Editing a minibinder against a luciferase-like domain

The target is a luciferase-like domain-containing protein from the SAR202 cluster.

Target sequence: MKFALFFLASWTEKDTVHQSRVYREVLEQVQYAEELGFDSLWIAEHHSSRYGIFPSLMPILSHIAAKTKTIRLGAGVSVLPFHNPIRLAEEAAMVDLLSDGRLNFGVGRGSADYEYGNFKIDFDSRDDRFREVLDIILGLWTTEDFTYHGRYY

Starting binder, the first template: MEVFEIDDDYENLDELAAFNKAILDQEAGGPLEEEDYEIRFIYDEDDDDEDNPVGALMAYKEVN

The predicted pose of the binder on its target:
Amino acid sequence: MKFALFFLASWTEKDTVHQSRVYREVLEQVQYAEELGFDSLWIAEHHSSRYGIFPSLMPILSHIAAKTKTIRLGAGVSVLPFHNPIRLAEEAAMVDLLSDGRLNFGVGRGSADYEYGNFKIDFDSRDDRFREVLDIILGLWTTEDFTYHGRYY
Amino acid sequence: MEVFEIDDDYENLDELAAFNKAILDQEAGGPLEEEDYEIRFIYDEDDDDEDNPVGALMAYKEVN
Repeated sequence: MKFALFFLASWTEKDTVHQSRVYREVLEQVQYAEELGFDSLWIAEHHSSRYGIFPSLMPILSHIAAKTKTIRLGAGVSVLPFHNPIRLAEEAAMVDLLSDGRLNFGVGRGSADYEYGNFKIDFDSRDDRFREVLDIILGLWTTEDFTYHGRYY
Repeated sequence: MEVFEIDDDYENLDELAAFNKAILDQEAGGPLEEEDYEIRFIYDEDDDDEDNPVGALMAYKEVN
């Protein structure tokens, strides 16, 4: 029997001290879960002025990597249409290296049309954008002198 | 690293549970039968809202 921990976390627009407490509590929970022998953790990406305390996963996963030794670090998931594919590929590779290979890179397209609106991206383009970003990321990791001529990226 | 394509289109607890099961299927190396996993949603009792989990505790048995 293996165990995993999923963080969805929402937060209100109160003061900054409360937001800092949420991050600290997540770190404490992760370290305790590792001590108990949990196999993995996963963090959801959300962009909201009221609820998005994990809008960028690679920074928090990198921070967790430095404070853990064995627990796998999961993006559950990176919402690919919201990212520059070159930057995300570089950051994911860095987190994986810094964690000695513990990154589980989950990828998806998101479902929140208000987040797409905030990024000024057409919601109906999410499937095509997702595929394009993923193709670029995988190409950058596997192909020497990679060049991509995409519709969106 | 390992790369996981996961359908993250969820609007309710049933779909969120399906999303979390999809994560467990990837970790387990294949589709899990109902008896081989458990998902327990976690709520922040200090703040509010019983309909908005802050996370999940998940357990699973490897397929292999």

All structures and binding outcomes here are computer predictions, not measurements.

Trial 1 is E2Q+L24D. Binder E2 pairs its backbone with target L103 and F105, while the helix residue L24 grazes target A4. Think of the pair as a large downgrade to predicted binding. Q2 keeps the pairing, but D24 finds no lasting contact and binder N20 leaves target F6. A charge in place of leucine may unsettle the helix, though neither edit is tested alone.

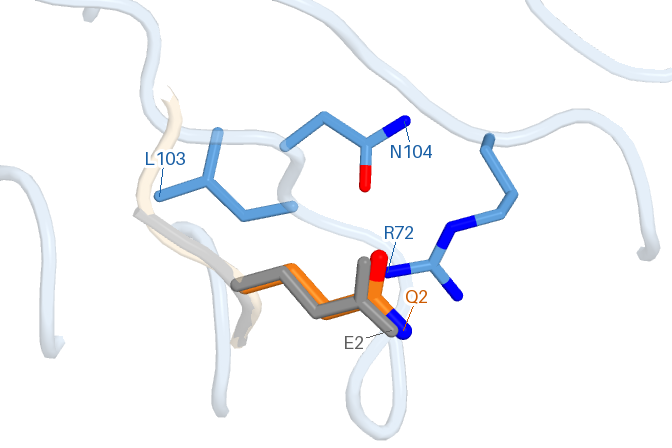
E2Q beside target R72, L103 and N104, with the old side chain gray, the new one orange and target residues blue. Each close-up shows one of several predicted models, with close polar atoms joined by dashes; the discussion ignores those that don't recur across predictions.

Trial 2 is A59G+Y60N, in the binder's third strand. A59 rests against target M1 and F3, and Y60 both packs and pairs backbones with target K2. The predicted binding outlook is strongly negative. The variant cannot be placed reliably on the target. Flexible glycine and polar asparagine plausibly weaken both the strand and its packing.

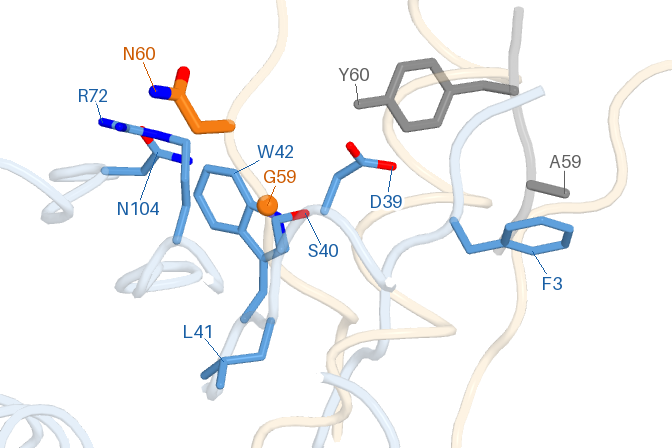
A59G+Y60N, laid onto the template's pose, near target F3, D39 and W42.

Trial 3 is F4Q+N20Y. F4, in the binder's first strand, lies against target W42 and N104, and N20, in the helix, touches target F6. With these edits, the binder's modelled hold is essentially unchanged, and the template stays. Q4 keeps only its backbone bonds to target F105 and V107, while Y20 still meets target F6. Added contacts from binder M1 and V3 may offset the lost ring.

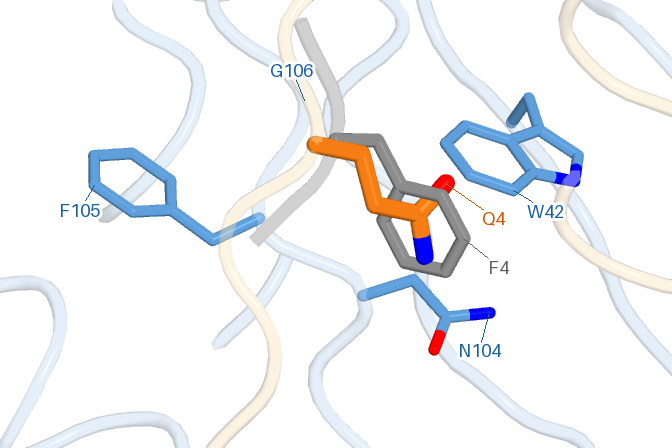
F4Q beside target W42, N104 and F105.

Trial 4 is D8Y+A56Y. Binder D8, in a loop, touches target V77 and G108 and hydrogen-bonds to the backbone of target R109 and G110. Binder A56 pairs with target F6. The computed call is worse. Y56 reaches target L8, but Y8 has no stable partner. Losing a carboxylate well suited to backbone amides is the likelier cost.

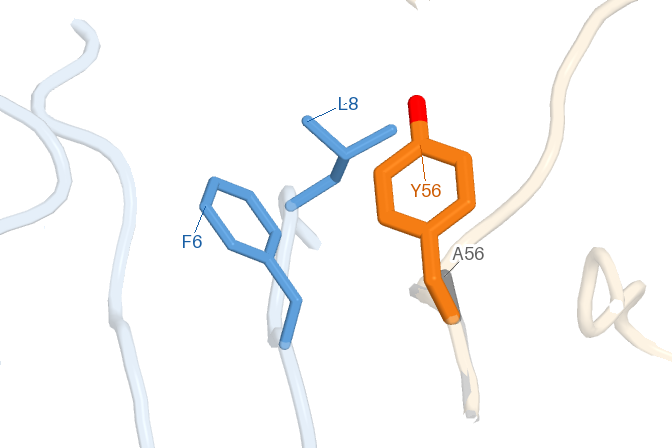
A56Y beside target F6 and L8.

Trial 5 is G55F+Y60I. Binder G55 only brushes target F6, F7 and L8, while Y60 lies along target K2. Think of this as a major downgrade to expected binding. F55 gains packing against target L5, F7 and Q29, whereas I60 retains just its backbone bond. The lost tyrosine may outweigh the gain, or the new ring may fit poorly.

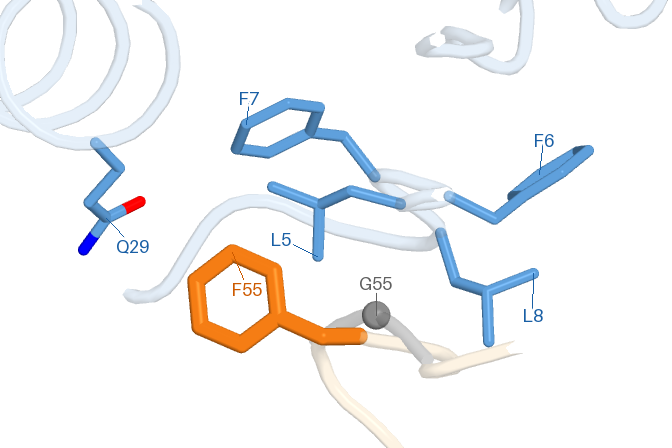
G55F among target L5, F7 and Q29.

Trial 6 is N20L+G55K. Binder N20 touches target F6, and G55 has no side chain to offer nearby target F7. The predicted outlook is positive, and this variant becomes the template. L20 meets target F6, while K55 lies against target F7 and hydrogen-bonds to target Q29. Either could help: leucine suits an aromatic neighbor, and lysine combines a nonpolar stem with a polar tip.

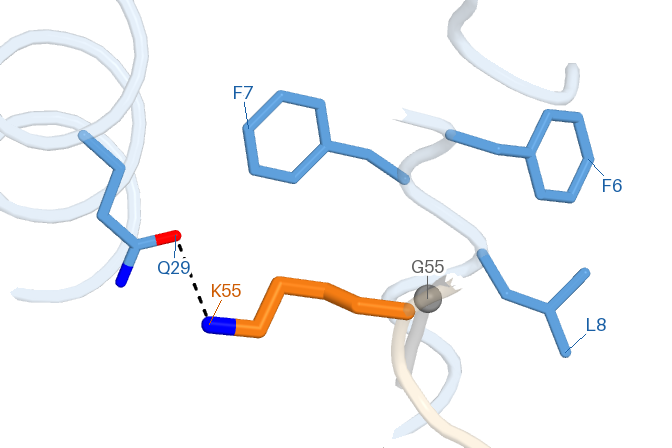
G55K beside target F7 and Q29.

Trial 7 is A56P+A59H. Binder A56 pairs its backbone with target F6, and A59 sits against target M1 and F3. With these edits, the predicted hold loosens sharply, and no dependable pose emerges. Proline lacks an amide hydrogen and probably disrupts strand pairing, although histidine may contribute.

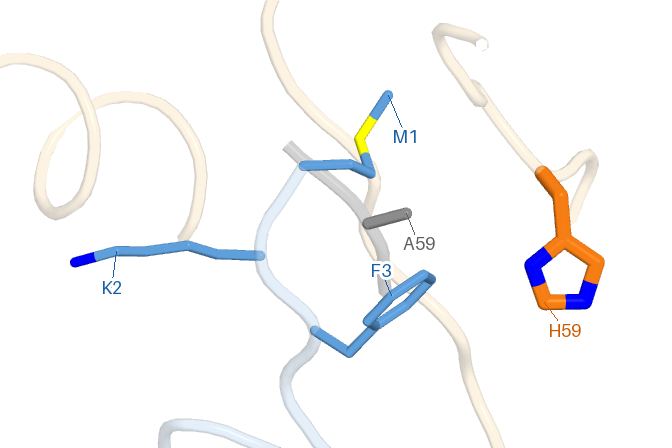
A59H, laid onto the template's pose, near target M1, K2 and F3.

Trial 8 is F4M+A59L. Binder F4 covers target W42 and N104, and A59 meets target M1 and F3. The computed call is no real difference, so neither edit is kept. Both new residues preserve those contacts, suggesting that these sites accept other nonpolar shapes.

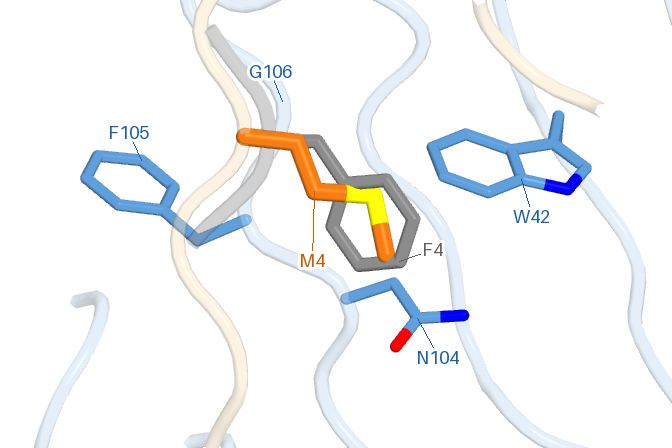
F4M beside target W42 and N104.

Trial 9 is L20V+I23F, both in the helix. L20 touches target F6, and I23 touches target W42. Think of the pair as neutral for predicted binding, which leaves the template unchanged. V20 keeps its contact, and F23 spreads across target F6, W42, G76 and V77. The wider coverage may add little, or the smaller valine may cancel it.

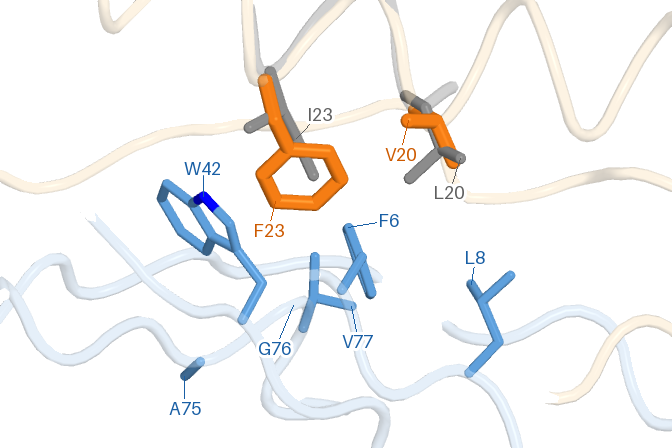
L20V+I23F near target F6, W42, G76 and V77.

Trial 10 is E2R+V54L. Both binder residues pair through their backbones, E2 with target L103 and F105, and V54 with target L8 and A9. The modelled binding outlook is positive, and both edits enter the template. The pairing persists, L54 adds packing against target A9, and binder F41 meets target L8. Leucine's reach may explain the gain. R2 adds no contact, but its charge could ease repulsion within this very acidic binder.

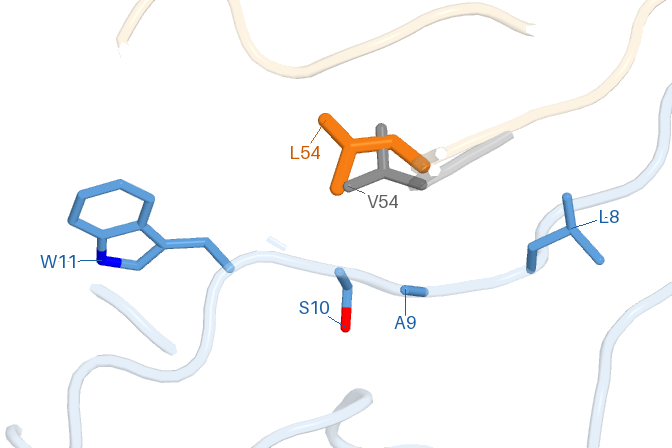
V54L beside target L8, A9, S10 and W11.

Trial 11 is K55L+M58F. Binder K55 contacts target F7 and Q29, and M58 rests on target A4 and F6. With these edits, the expected hold loosens greatly. L55 cannot hydrogen-bond to target Q29, and F58 no longer packs against target A4. Binder V3 and D8 also lose packing. The lysine's polar tip, the methionine's flexibility, or both seem to matter.

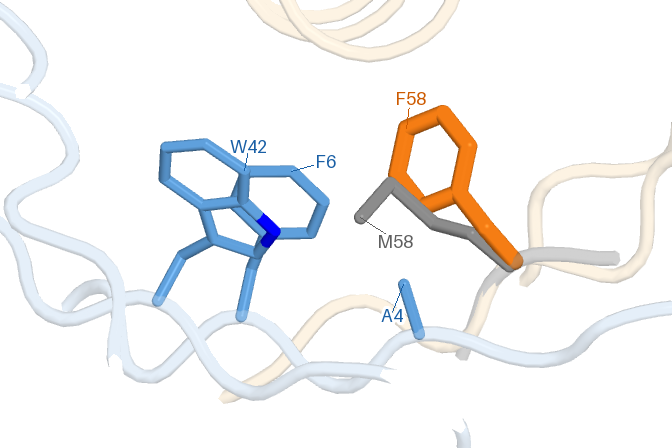
M58F beside target A4, F6 and W42.

Trial 12 is V3A+L54M. Binder V3 touches target F105, and L54 touches target A9. The predicted call is worse. Both contacts survive and M54 extends to target S10 and W11, while binder R2 approaches the like-charged target R72. That repulsion, or alanine's smaller surface and weaker strand preference, may outweigh the added reach.

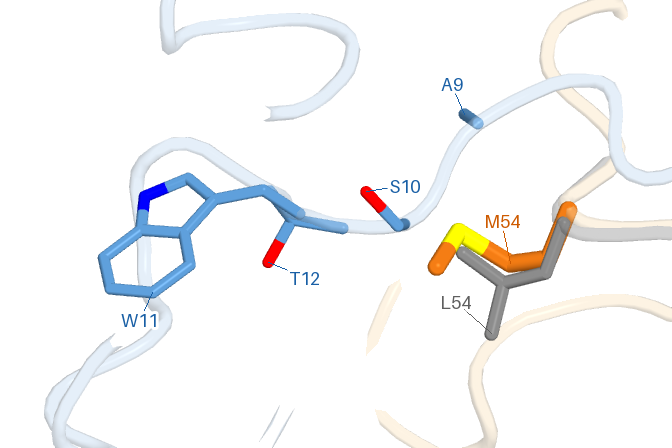
L54M beside target A9, S10 and W11.

Trial 13 is F4Y+E62D. Binder F4 lies on target W42 and N104, and E62, in the final loop, forms a salt bridge with target K2. Think of these as a downgrade to modelled binding. Both replacements keep their partners, and binder E5 trades target V107 for L134. The contacts do not clearly explain the decline.

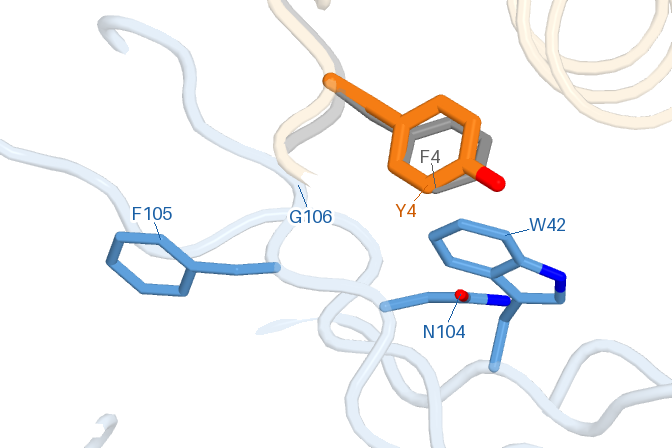
F4Y beside target W42 and N104.

Trial 14 is A59D+Y60D. Binder A59 touches target M1 and F3, while Y60 lies along target K2 and hydrogen-bonds to target D39. The computed outlook is strongly negative. Neither aspartate holds a contact, and the binder shifts position. Short acidic side chains probably suit neither the strand nor its nonpolar and acidic neighbors on the target.

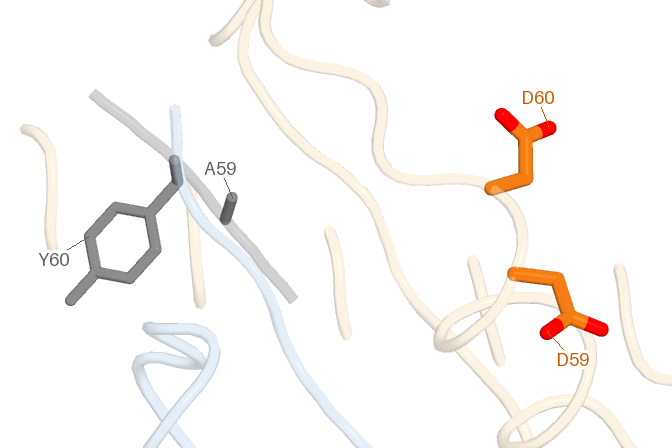
A59D+Y60D, with the template binder laid onto the new pose.

Trial 15 is M1L+P53E. Binder M1 nestles among target A92, D96, L103, F105 and W141, and P53, just before the third strand, touches target L8. With these edits, the predicted hold weakens markedly. L1 keeps all those partners but A92. E53 reaches target S10 and Q29 but sits near the acidic target E25, and binder V3, L54 and L57 lose packing. Repulsion and a rearranged loop are plausible causes, as is a poorer fit at position 1.

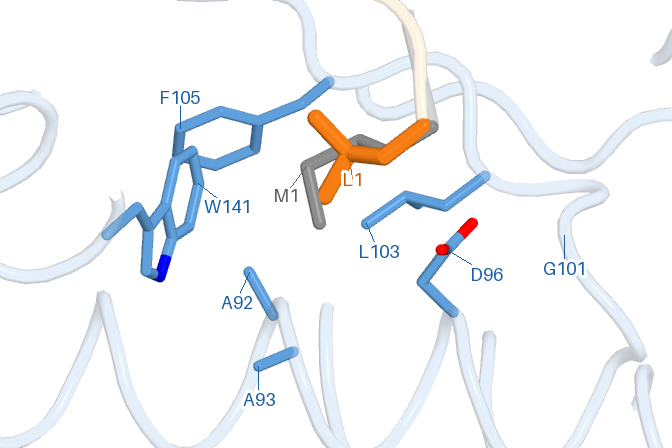
M1L among target A92, D96, L103, F105 and W141.

Trial 16 is R2M+F4H. Binder R2 pairs with target L103 and F105, and F4 covers target W42 and N104. The modelled call is worse. The backbone bonds remain, but H4 loses target W42, suggesting that a smaller, polar ring serves less well. Q4 lost that contact without a net penalty, however, so removing the arginine may also matter.

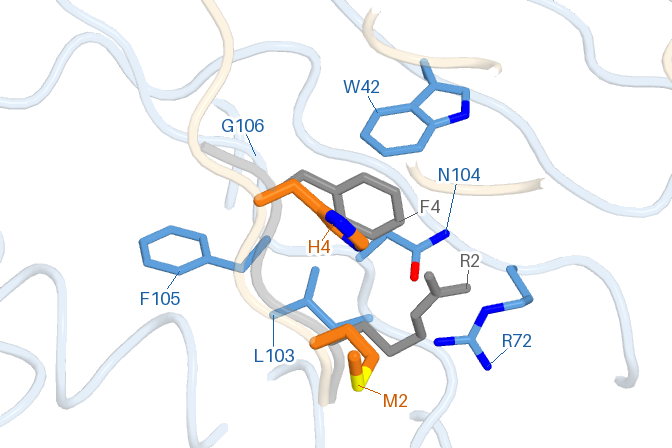
R2M+F4H near target W42, R72 and N104.

Trial 17 is E5N+F41H. Binder E5 lies against target V107 and F130 and forms a salt bridge with target R131. F41, in the binder's second strand, touches target L8. Think of the pair as a severe downgrade to predicted binding. The bound arrangement becomes uncertain. Asparagine cannot supply the salt bridge and histidine is less hydrophobic than phenylalanine, so either could be responsible.

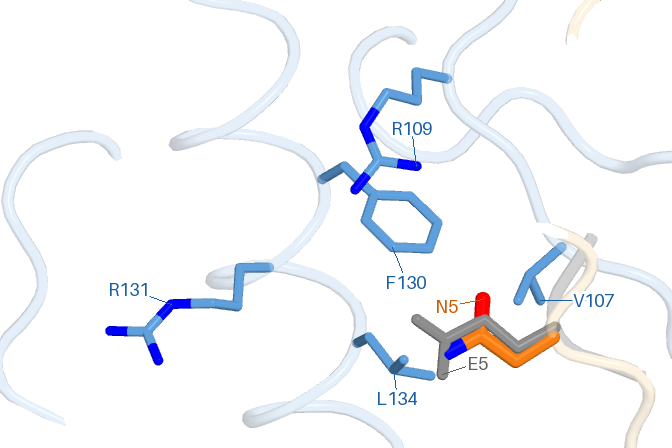
E5N near target V107, F130 and R131.

The best design is the template from trial 10, carrying E2R+N20L+V54L+G55K. It is predicted to bind far better than the start, with a confidently modelled interface.

Final sequence: MRVFEIDDDYENLDELAAFLKAILDQEAGGPLEEEDYEIRFIYDEDDDDEDNPLKALMAYKEVN

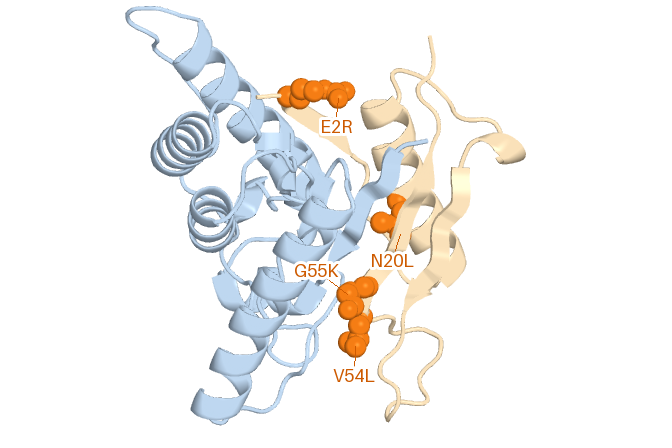
The final complex, with the target pale blue, the binder pale orange and the side chains from E2R+N20L+V54L+G55K as orange spheres.

The predictions favor a binder that pairs its first strand with target L103 to V107 and its third strand with target K2 to A9, while its helix covers target F6 and W42. Because the edits come in pairs, preferences at single positions are inferences. Around the first strand, they point to methionine at binder position 1, arginine at 2, valine at 3, phenylalanine or methionine at 4, and acids at 5 and 8 to meet target R131 and the backbone of target R109 and G110. Nonpolar side chains suit helix positions 20 and 23.

Along the third strand, the predictions favor leucine at 54, lysine at 55 to span target F7 and Q29, methionine at 58, alanine or leucine at 59, and tyrosine at 60. They disfavor proline within that strand, glycine at 59, and acids at 24, 53, 59 or 60. Extra bulk that merely touches more of the target brings no reliable predicted gain.